The target is the DUF1289 domain-containing protein from Halomonadaceae.

Target sequence: MRGPVTSPCVGVCSTSVGDTVCRGCQRHLAEIRDWPGYDEVQRAGRMHELDALRERVAGEFLRVTDAARLEAQLQRYRIRYRADQPALSRAVELLRVGRRHIQELSRYGLAAVGEGAELSCERLHEHITLRLLQAAEHRRLSVDDQQ

Starting minibinder: SLRRKQKEFIRLFRAYYRREKAKNPGFEPDSRAFKRAARRFNERFARENGIDVSEANDFMLLFIKQMLPQ

Predicted structure:
Amino acid sequence: MRGPVTSPCVGVCSTSVGDTVCRGCQRHLAEIRDWPGYDEVQRAGRMHELDALRERVAGEFLRVTDAARLEAQLQRYRIRYRADQPALSRAVELLRVGRRHIQELSRYGLAAVGEGAELSCERLHEHITLRLLQAAEHRRLSVDDQQ
Amino acid sequence: SLRRKQKEFIRLFRAYYRREKAKNPGFEPDSRAFKRAARRFNERFARENGIDVSEANDFMLLFIKQMLPQ
């Protein structure tokens, strides 16, 4: 069963030669192409891998300070998420969707930490997105070795 | 099957895209017109085919990444 993971990222990501990773979901293109043929176990396993990747990367920039506020803002922005999706993984999508409207992270139940200190929300999104693309590309290369 | 619906989605949206592009050369993935049309297309396709909208969103991303010139 596939959880309510969004999206289209209908903005076109600039692609490197030959390969690409989605900015919105961090899946590589082969995963997206082949997703209809994956069974429930394969989908769940890949979703958990992506959640872990998002938590690791986002945790370098952000911390969840108020889960109820985060939940309220996810609802306000109509962001769908899985019940088992970690809060930081949910926050990645919230930051993407709201990047041009968020003035204070605390109103969203978030705080900037570490590398995210003193960055605007839009800059936070830019840095996190770059790191997620790098991590997702590394993951893609590891999966290709197994195929 | 979901694979059959994926192929059907791409065929239908390609035809739609070519028509819209002919009327508006600025109809490209980064444009507001494209984003709005894609959202409506995804929602309609998902509803008409009894699939979750996230599945249609995946088909659209595949179209954008594989089927359009870079």
């Amino acid at each position: 069963m596939r959880g309510p993971v969004t999206s289209p990222c209908v903005g076109v990501c600039s692609t490197s030669v030959g390969d690409t990773v989605c900015r919105g979901c961090q899946r590589h293109l082969a995963e997206i192409r082949d997703w209809p043929g994956y069974d429930e176990v394969q989908r769940a396993g890949r979703m958990h891998e992506l959640d872990a990747l998002r938590e690791r990367v986002a945790g370098e920039f952000l911390r969840v300070t108020d889960a109820a506020r985060l939940e309220a803002q996810l609802q306000r922005y109509r962001i769908r998420y899985r019940a088992d999706q970690p809060a930081l993984s949910r926050a990645v999508e919230l930051l993407r969707v709201g990047r041009r409207h968020i003035q204070e992270l605390s109103r969203y139940g978030l705080a900037a930490v570490g590398e995210g200190a003193e960055l605007s929300c839009e800059r936070l999104h830019e840095h996190i997105t770059l790191r997620l693309l790098q991590a997702a590309e590394h993951r893609r290369l590891s999966v290709d070795d197994q195929q | 099957s979901l694979r059959r619906k994926q192929k059907e989605f791409i065929r239908l949206f390609r035809a739609y895209y070519r028509r819209e592009k002919a009327k508006n050369p600025g109809f490209e993935p980064d444009s507001r017109a494209f984003k709005r049309a894609a959202r409506r297309f995804n929602e309609r396709f998902a509803r008409e085919n009894g699939i979750d909208v996230s599945e249609a969103n995946d088909f659209m991303l595949l179209f954008i990444k594989q089927m359009l010139p870079q």

All structures and binding changes described here are computational predictions rather than measurements.

The starting design is the initial reference, and the first mutant adds L2M, R3E and E55D. Binder Leu2 rests on target Pro36, Arg3 grazes Pro36 and Gly37, and Glu55 pairs with target Arg43. This mutant is predicted to be a worse binder than the reference, which is retained. Met2 and Glu3 lie against the same patch, while Asp55 hydrogen-bonds to the target's Ser7 backbone. The shorter acid's loss of the salt bridge may contribute.

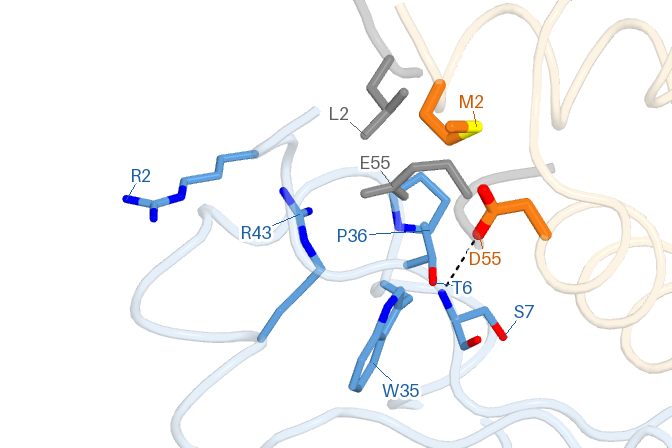
E55D and L2M near target Ser7, Pro36 and Arg43, with old side chains gray, new ones orange and target residues blue. Each close-up shows one of several predicted models, with close polar atoms joined by dashes; a bond that most other predictions lack is treated as absent in the text.

F59M and K65D alter binder helix 3, where Phe59 brushes target Pro36 and Lys65 lies against target Leu29. In the model, the mutant performs far worse than the reference and is dropped. No reliable complex emerges, though a short acid is plausibly a poor neighbor for leucine.

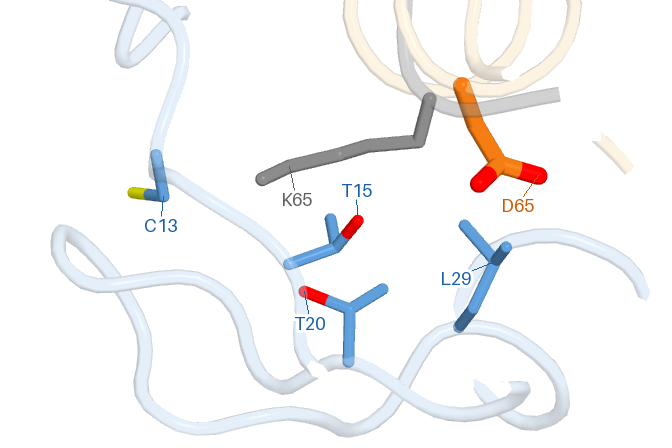
K65D overlaid on the earlier design's pose, near target Cys13, Thr15, Thr20 and Leu29.

The next replacements are L61Q, L62V and M67K. Binder Leu61 contacts target Cys22 and Ile32, Leu62 contacts target Leu29 and Arg33, and Met67 has no consistent partner. The mutant is predicted to outperform the reference and takes its place. Gln61 meets target Cys13 and hydrogen-bonds to the Ser14 backbone, Val62 sits against Ile32 and Arg33, and Lys67 remains unengaged. The polar bond and the more compact valine may both improve the fit.

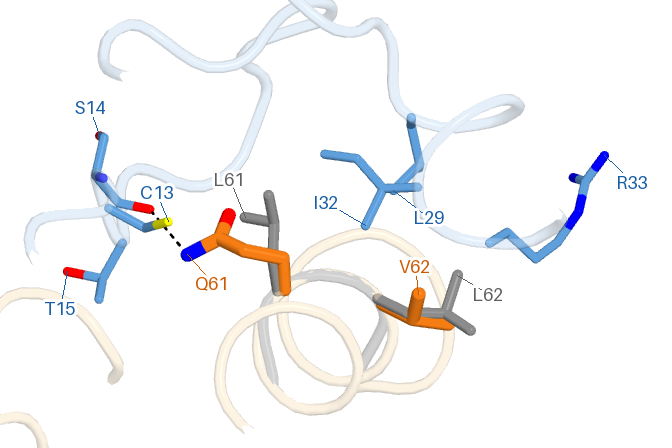
L61Q and L62V near target Cys13, Ser14, Ile32 and Arg33, with the old binder overlaid on the new pose.

Q6E and Q66E exchange amides for acids. Binder Gln6, in helix 1, hydrogen-bonds to the backbone of target Arg33, and Gln66 touches target Leu29. The computed effect is unfavorable, so the reference stands. Glu66 keeps Leu29 and gains a salt bridge to Arg33, but Glu6 only skims Pro36. Unlike glutamine, glutamate cannot donate a hydrogen bond to a backbone carbonyl, which may outweigh the new charge pair.

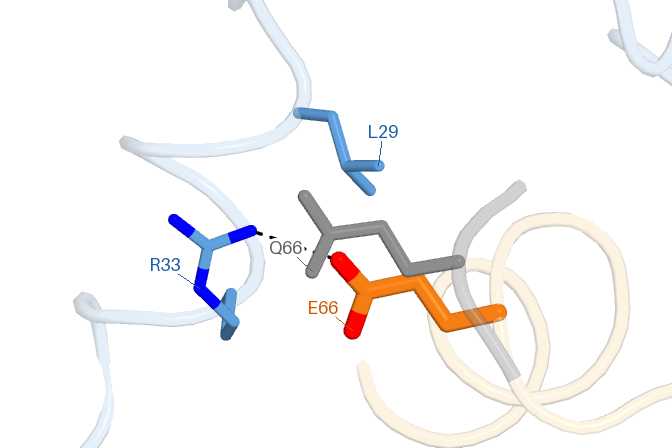
Q66E beside target Leu29 and Arg33.

K35N, D52N and D58K are tested together. Binder Lys35 scarcely reaches target Thr15, and Asp52 pairs with target Arg80. Asp58 hydrogen-bonds to target Ser7, pairs with Arg27 and lies against Ile32. The mutant is expected to be a much worse binder than the reference and is discarded. Its placement is uncertain, but removing the acidic partners of both arginines, and bringing a positive charge toward Arg27, is a likely cause.

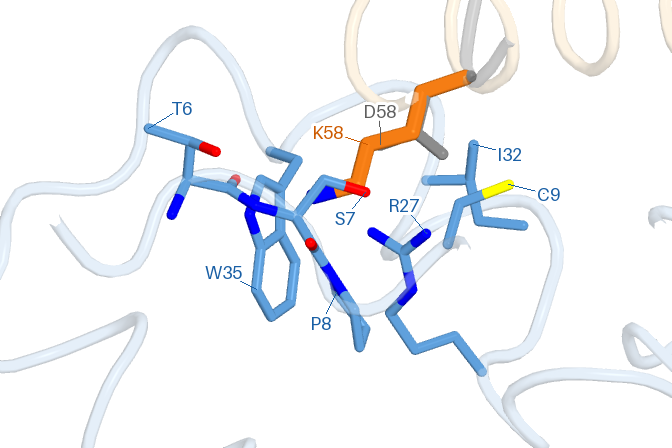
D58K overlaid on the earlier design's pose, near target Ser7, Arg27 and Ile32.

L2F and S54D change binder residues that rest on target Pro36 and Cys9, respectively. The mutant is predicted to perform on par with the reference and is not adopted. Phe2 covers target Pro36 and Gly37, and Asp54 takes over the Arg80 salt bridge from binder Asp52. Packing grows elsewhere, but binder Gln61 and Lys65 lose hydrogen bonds to the backbone of target Ser14 and Ser16, so gains and losses may cancel.

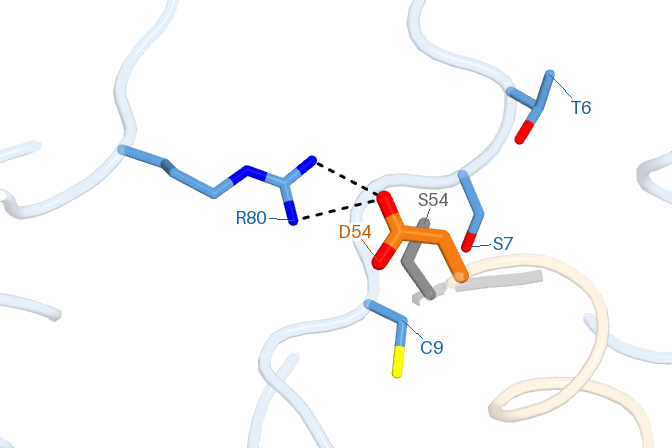
S54D near target Ser7, Cys9 and Arg80.

V62Y and Q66Y place aromatic rings in binder helix 3, where Val62 touches target Ile32 and Arg33 and Gln66 touches Leu29. The modelled mutant falls far short of the reference, which is kept. Both tyrosines contact target Arg33, and Tyr66 retains Leu29. However, binder positions 58 and 62 lose target Ile32, and Gln61 loses its bond to Ser14. Despite some new contacts elsewhere, the rings appear to displace the helix.

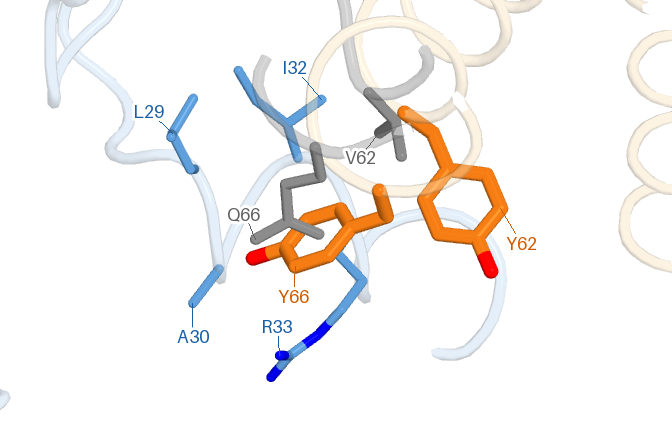
V62Y and Q66Y beside target Leu29, Ile32 and Arg33.

The following mutant carries R3D, Q6L and V62I. Binder Arg3 lies over target Pro36 and Gly37, Gln6 bonds to the Arg33 backbone, and Val62 contacts Ile32 and Arg33. The predicted effect is strongly unfavorable, and none is carried forward. Without a dependable pose the cause is unresolved, although leucine cannot supply the side-chain hydrogen bond of Gln6.

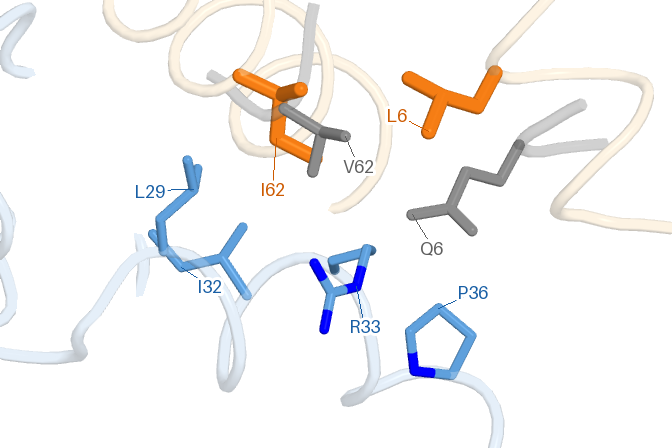
V62I and Q6L near target Leu29, Ile32, Arg33 and Pro36.

K65M and Q66A replace binder residues that both touch target Leu29. Lys65 also pairs with target Asp19 and hydrogen-bonds to the backbone of Ser16 and Asp19. This mutant is predicted to be a better binder than the reference and succeeds it. Met65 nestles among target Thr15, Thr20, Val21, Cys22, Leu29 and Ile32, while Ala66 keeps Leu29. Binder Gln61 switches its hydrogen bond to target Thr15. Burying a flexible, nonpolar chain in this largely hydrophobic site probably repays the lost polar contacts.

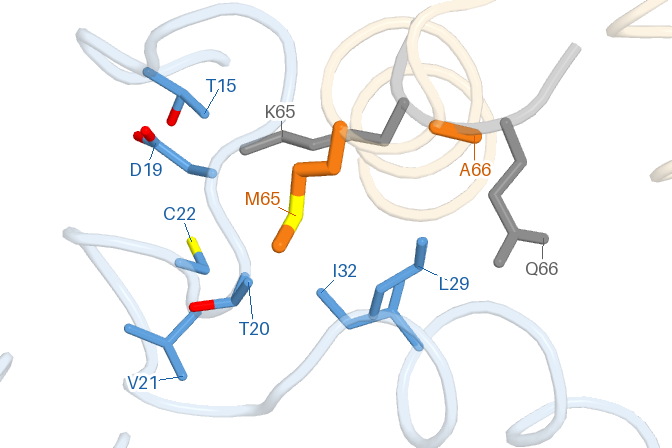
K65M and Q66A near target Thr20, Val21, Cys22, Leu29 and Ile32.

K35E, V62P and I64M come next. Binder Lys35 has no stable contact, Val62 meets target Ile32 and Arg33, and Ile64 meets Thr15 and Val17. By calculation, the mutant performs worse than the reference and is set aside. Glu35 grazes target Val12 and Cys13, Pro62 adds Leu29, and Met64 shifts to Val12 and Ser14. Binder Met65 loses target Ile32 and Ala66 loses Leu29, perhaps because proline, lacking a backbone NH, distorts the helix.

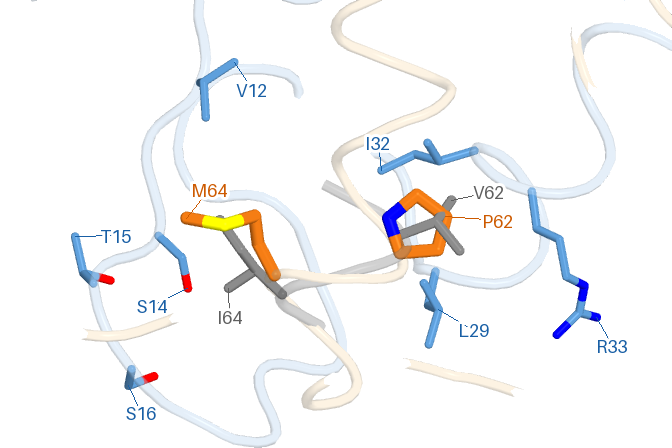
I64M and V62P near target Val12, Ser14, Leu29, Ile32 and Arg33.

L2F and S54D are tried again, now alongside Met65 and Ala66. Binder Leu2 rests on target Pro36, and Ser54 lightly touches Ser7, Cys9 and Arg80. The mutant is predicted to outperform the reference and replaces it. Phe2 again spans target Pro36 and Gly37, and Asp54 takes Arg80 from binder Asp52. Binder Arg3 gains a salt bridge to target Asp34 and Glu55 settles on Pro36, although Gln61 releases Thr15. The pair may help here because Met65, unlike lysine, has no side-chain hydrogen bond to lose.

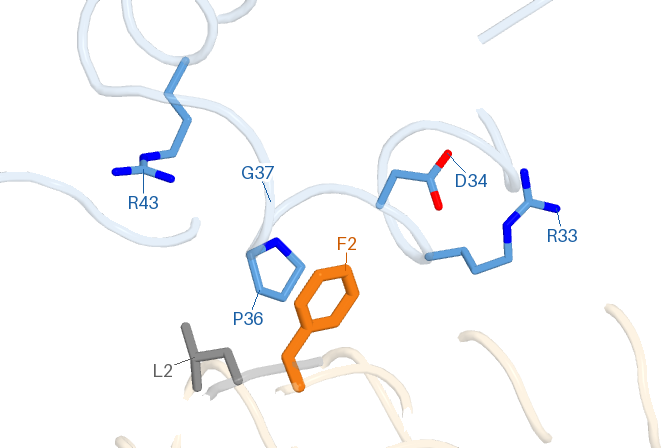
L2F near target Asp34, Pro36 and Gly37.

F2Q and A66I alter binder Phe2, which covers target Pro36 and Gly37, and Ala66, which touches Leu29. The computed effect is highly unfavorable, leaving the reference unchanged. Gln2 reaches only Pro36, and the bridge from binder Arg3 to target Asp34 disappears. Ile66 contacts target Leu29 and Arg33. Losing the flat ring and adding bulk at position 66 could each unseat the binder.

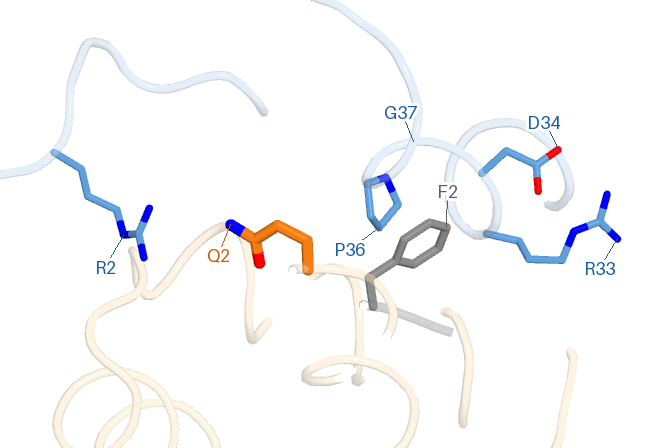
F2Q near target Asp34, Pro36 and Gly37.

Q6A and E55Q affect binder Gln6, bonded to the target's Arg33 backbone, and Glu55, lying on Pro36. The mutant is expected to be a worse binder than the reference and is not kept. Ala6 makes no lasting contact and Gln55 hardly reaches Pro36. Binder Phe2 also loses target Gly37 and Arg3 loses Asp34, suggesting that Gln6 helps hold helix 1 in place.

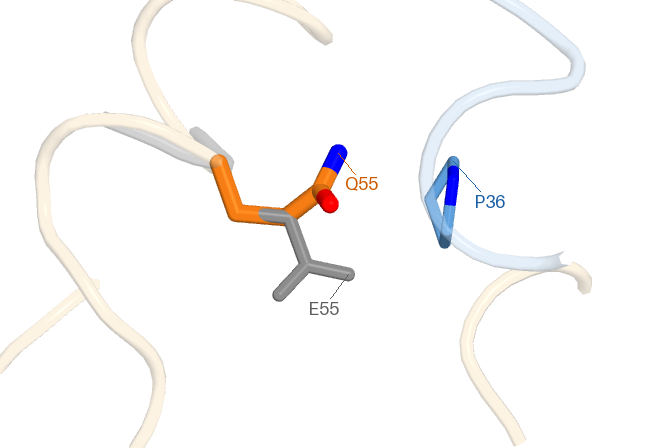
E55Q beside target Pro36.

Q61E and M65Y are then combined. Binder Gln61 lies against target Ile32, while Met65 contacts Thr20, Val21, Cys22, Leu29 and Ile32 and makes a main-chain hydrogen bond with Gly18. The mutant is predicted to perform far worse than the reference and is dropped. No well-defined complex results; a charge beside Ile32 and a rigid ring in the methionine site are both plausible liabilities.

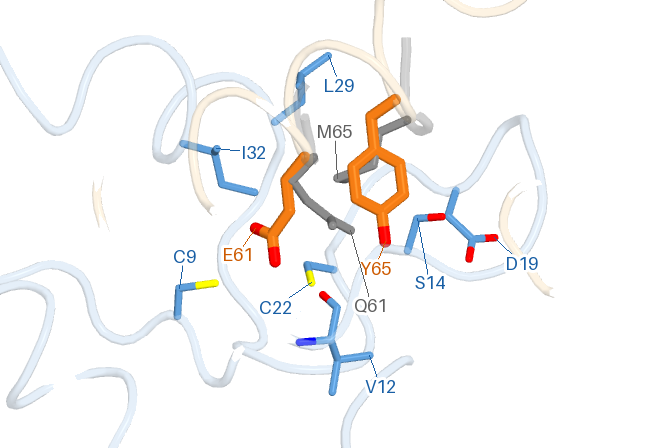
M65Y and Q61E near target Asp19, Cys22, Leu29 and Ile32.

Another mutant carries F2Y, K35A and A66G. Binder Phe2 covers target Pro36 and Gly37, Lys35 brushes Ser14, and Ala66 touches Leu29. In the model it greatly underperforms the reference, which remains. The pose is too uncertain to show why. Glycine removes the methyl group facing Leu29 and tends to weaken helices, but the added hydroxyl at position 2 may also matter.

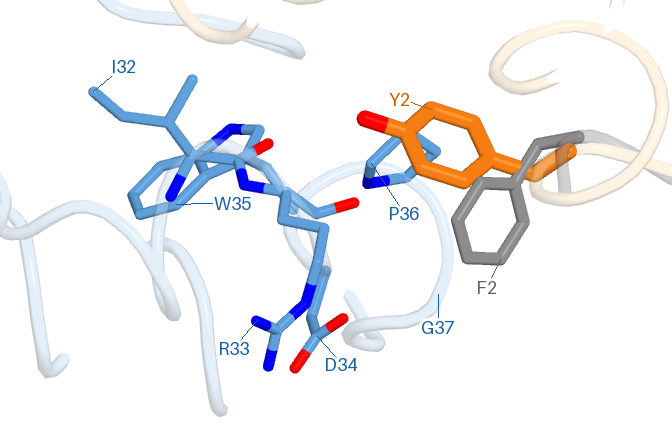
F2Y overlaid on the earlier design's pose, near target Asp34, Pro36 and Gly37.

V62I and M65F enlarge binder Val62, which contacts target Leu29, Ile32 and Arg33, and Met65, which lies between the Thr20–Cys22 loop and that same target helix. The predicted effect is strongly unfavorable, and the reference holds. No trustworthy pose is obtained, as with the earlier mutants containing Ile62 or an aromatic residue at 65, so either replacement may be poorly shaped for its site.

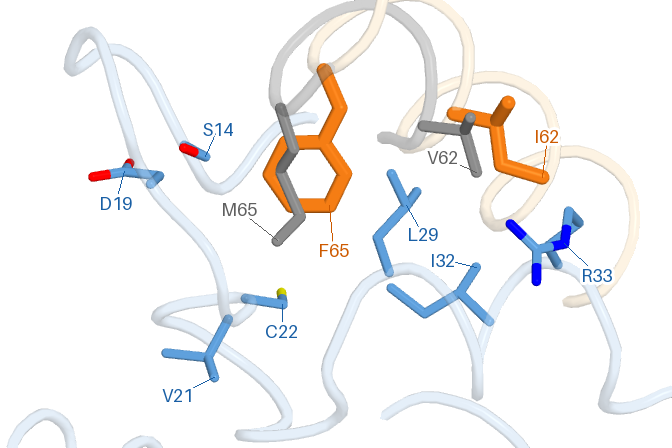
M65F and V62I near target Val21, Cys22, Leu29 and Ile32.

The best design carries L2F, S54D, L61Q, L62V, K65M, Q66A and M67K. It has a confidently modelled interface and is predicted to bind far better than the starting design.

Final sequence: SFRRKQKEFIRLFRAYYRREKAKNPGFEPDSRAFKRAARRFNERFARENGIDVDEANDFMQVFIMAKLPQ

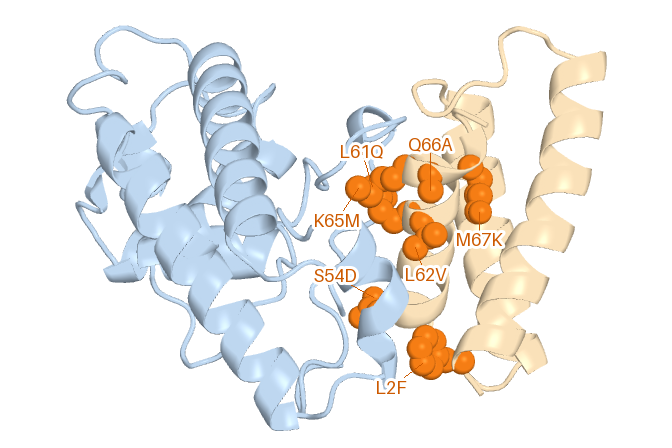
The final complex, with the target pale blue, the binder pale orange and side chains that differ from the start as orange spheres.

The predictions favor a binder whose helix 3 fits closely against target Leu29, Ile32 and the neighboring loop. That means flexible, nonpolar Met65, compact Val62 and Ala66, and neutral Gln61, with binder Pro29, Ile64 and Leu68 gathered around target Val17. They also favor acids at binder positions 54 and 58, facing target Arg80 and Arg27. On helix 1, the preferred residues are Phe2 over target Pro36 and Gly37, Arg3 beside Asp34, and Gln6 bonded to the Arg33 backbone, while Glu55 from helix 3 also rests on Pro36.

Because replacements were always tested in groups, individual preferences remain inferences. The predictions argue against aromatic residues at binder positions 62, 65 and 66, isoleucine at 62 or 66, and proline or glycine in that stretch of helix. They likewise disfavor acids at 61 or 65, a positive charge at 58, and giving up Gln6.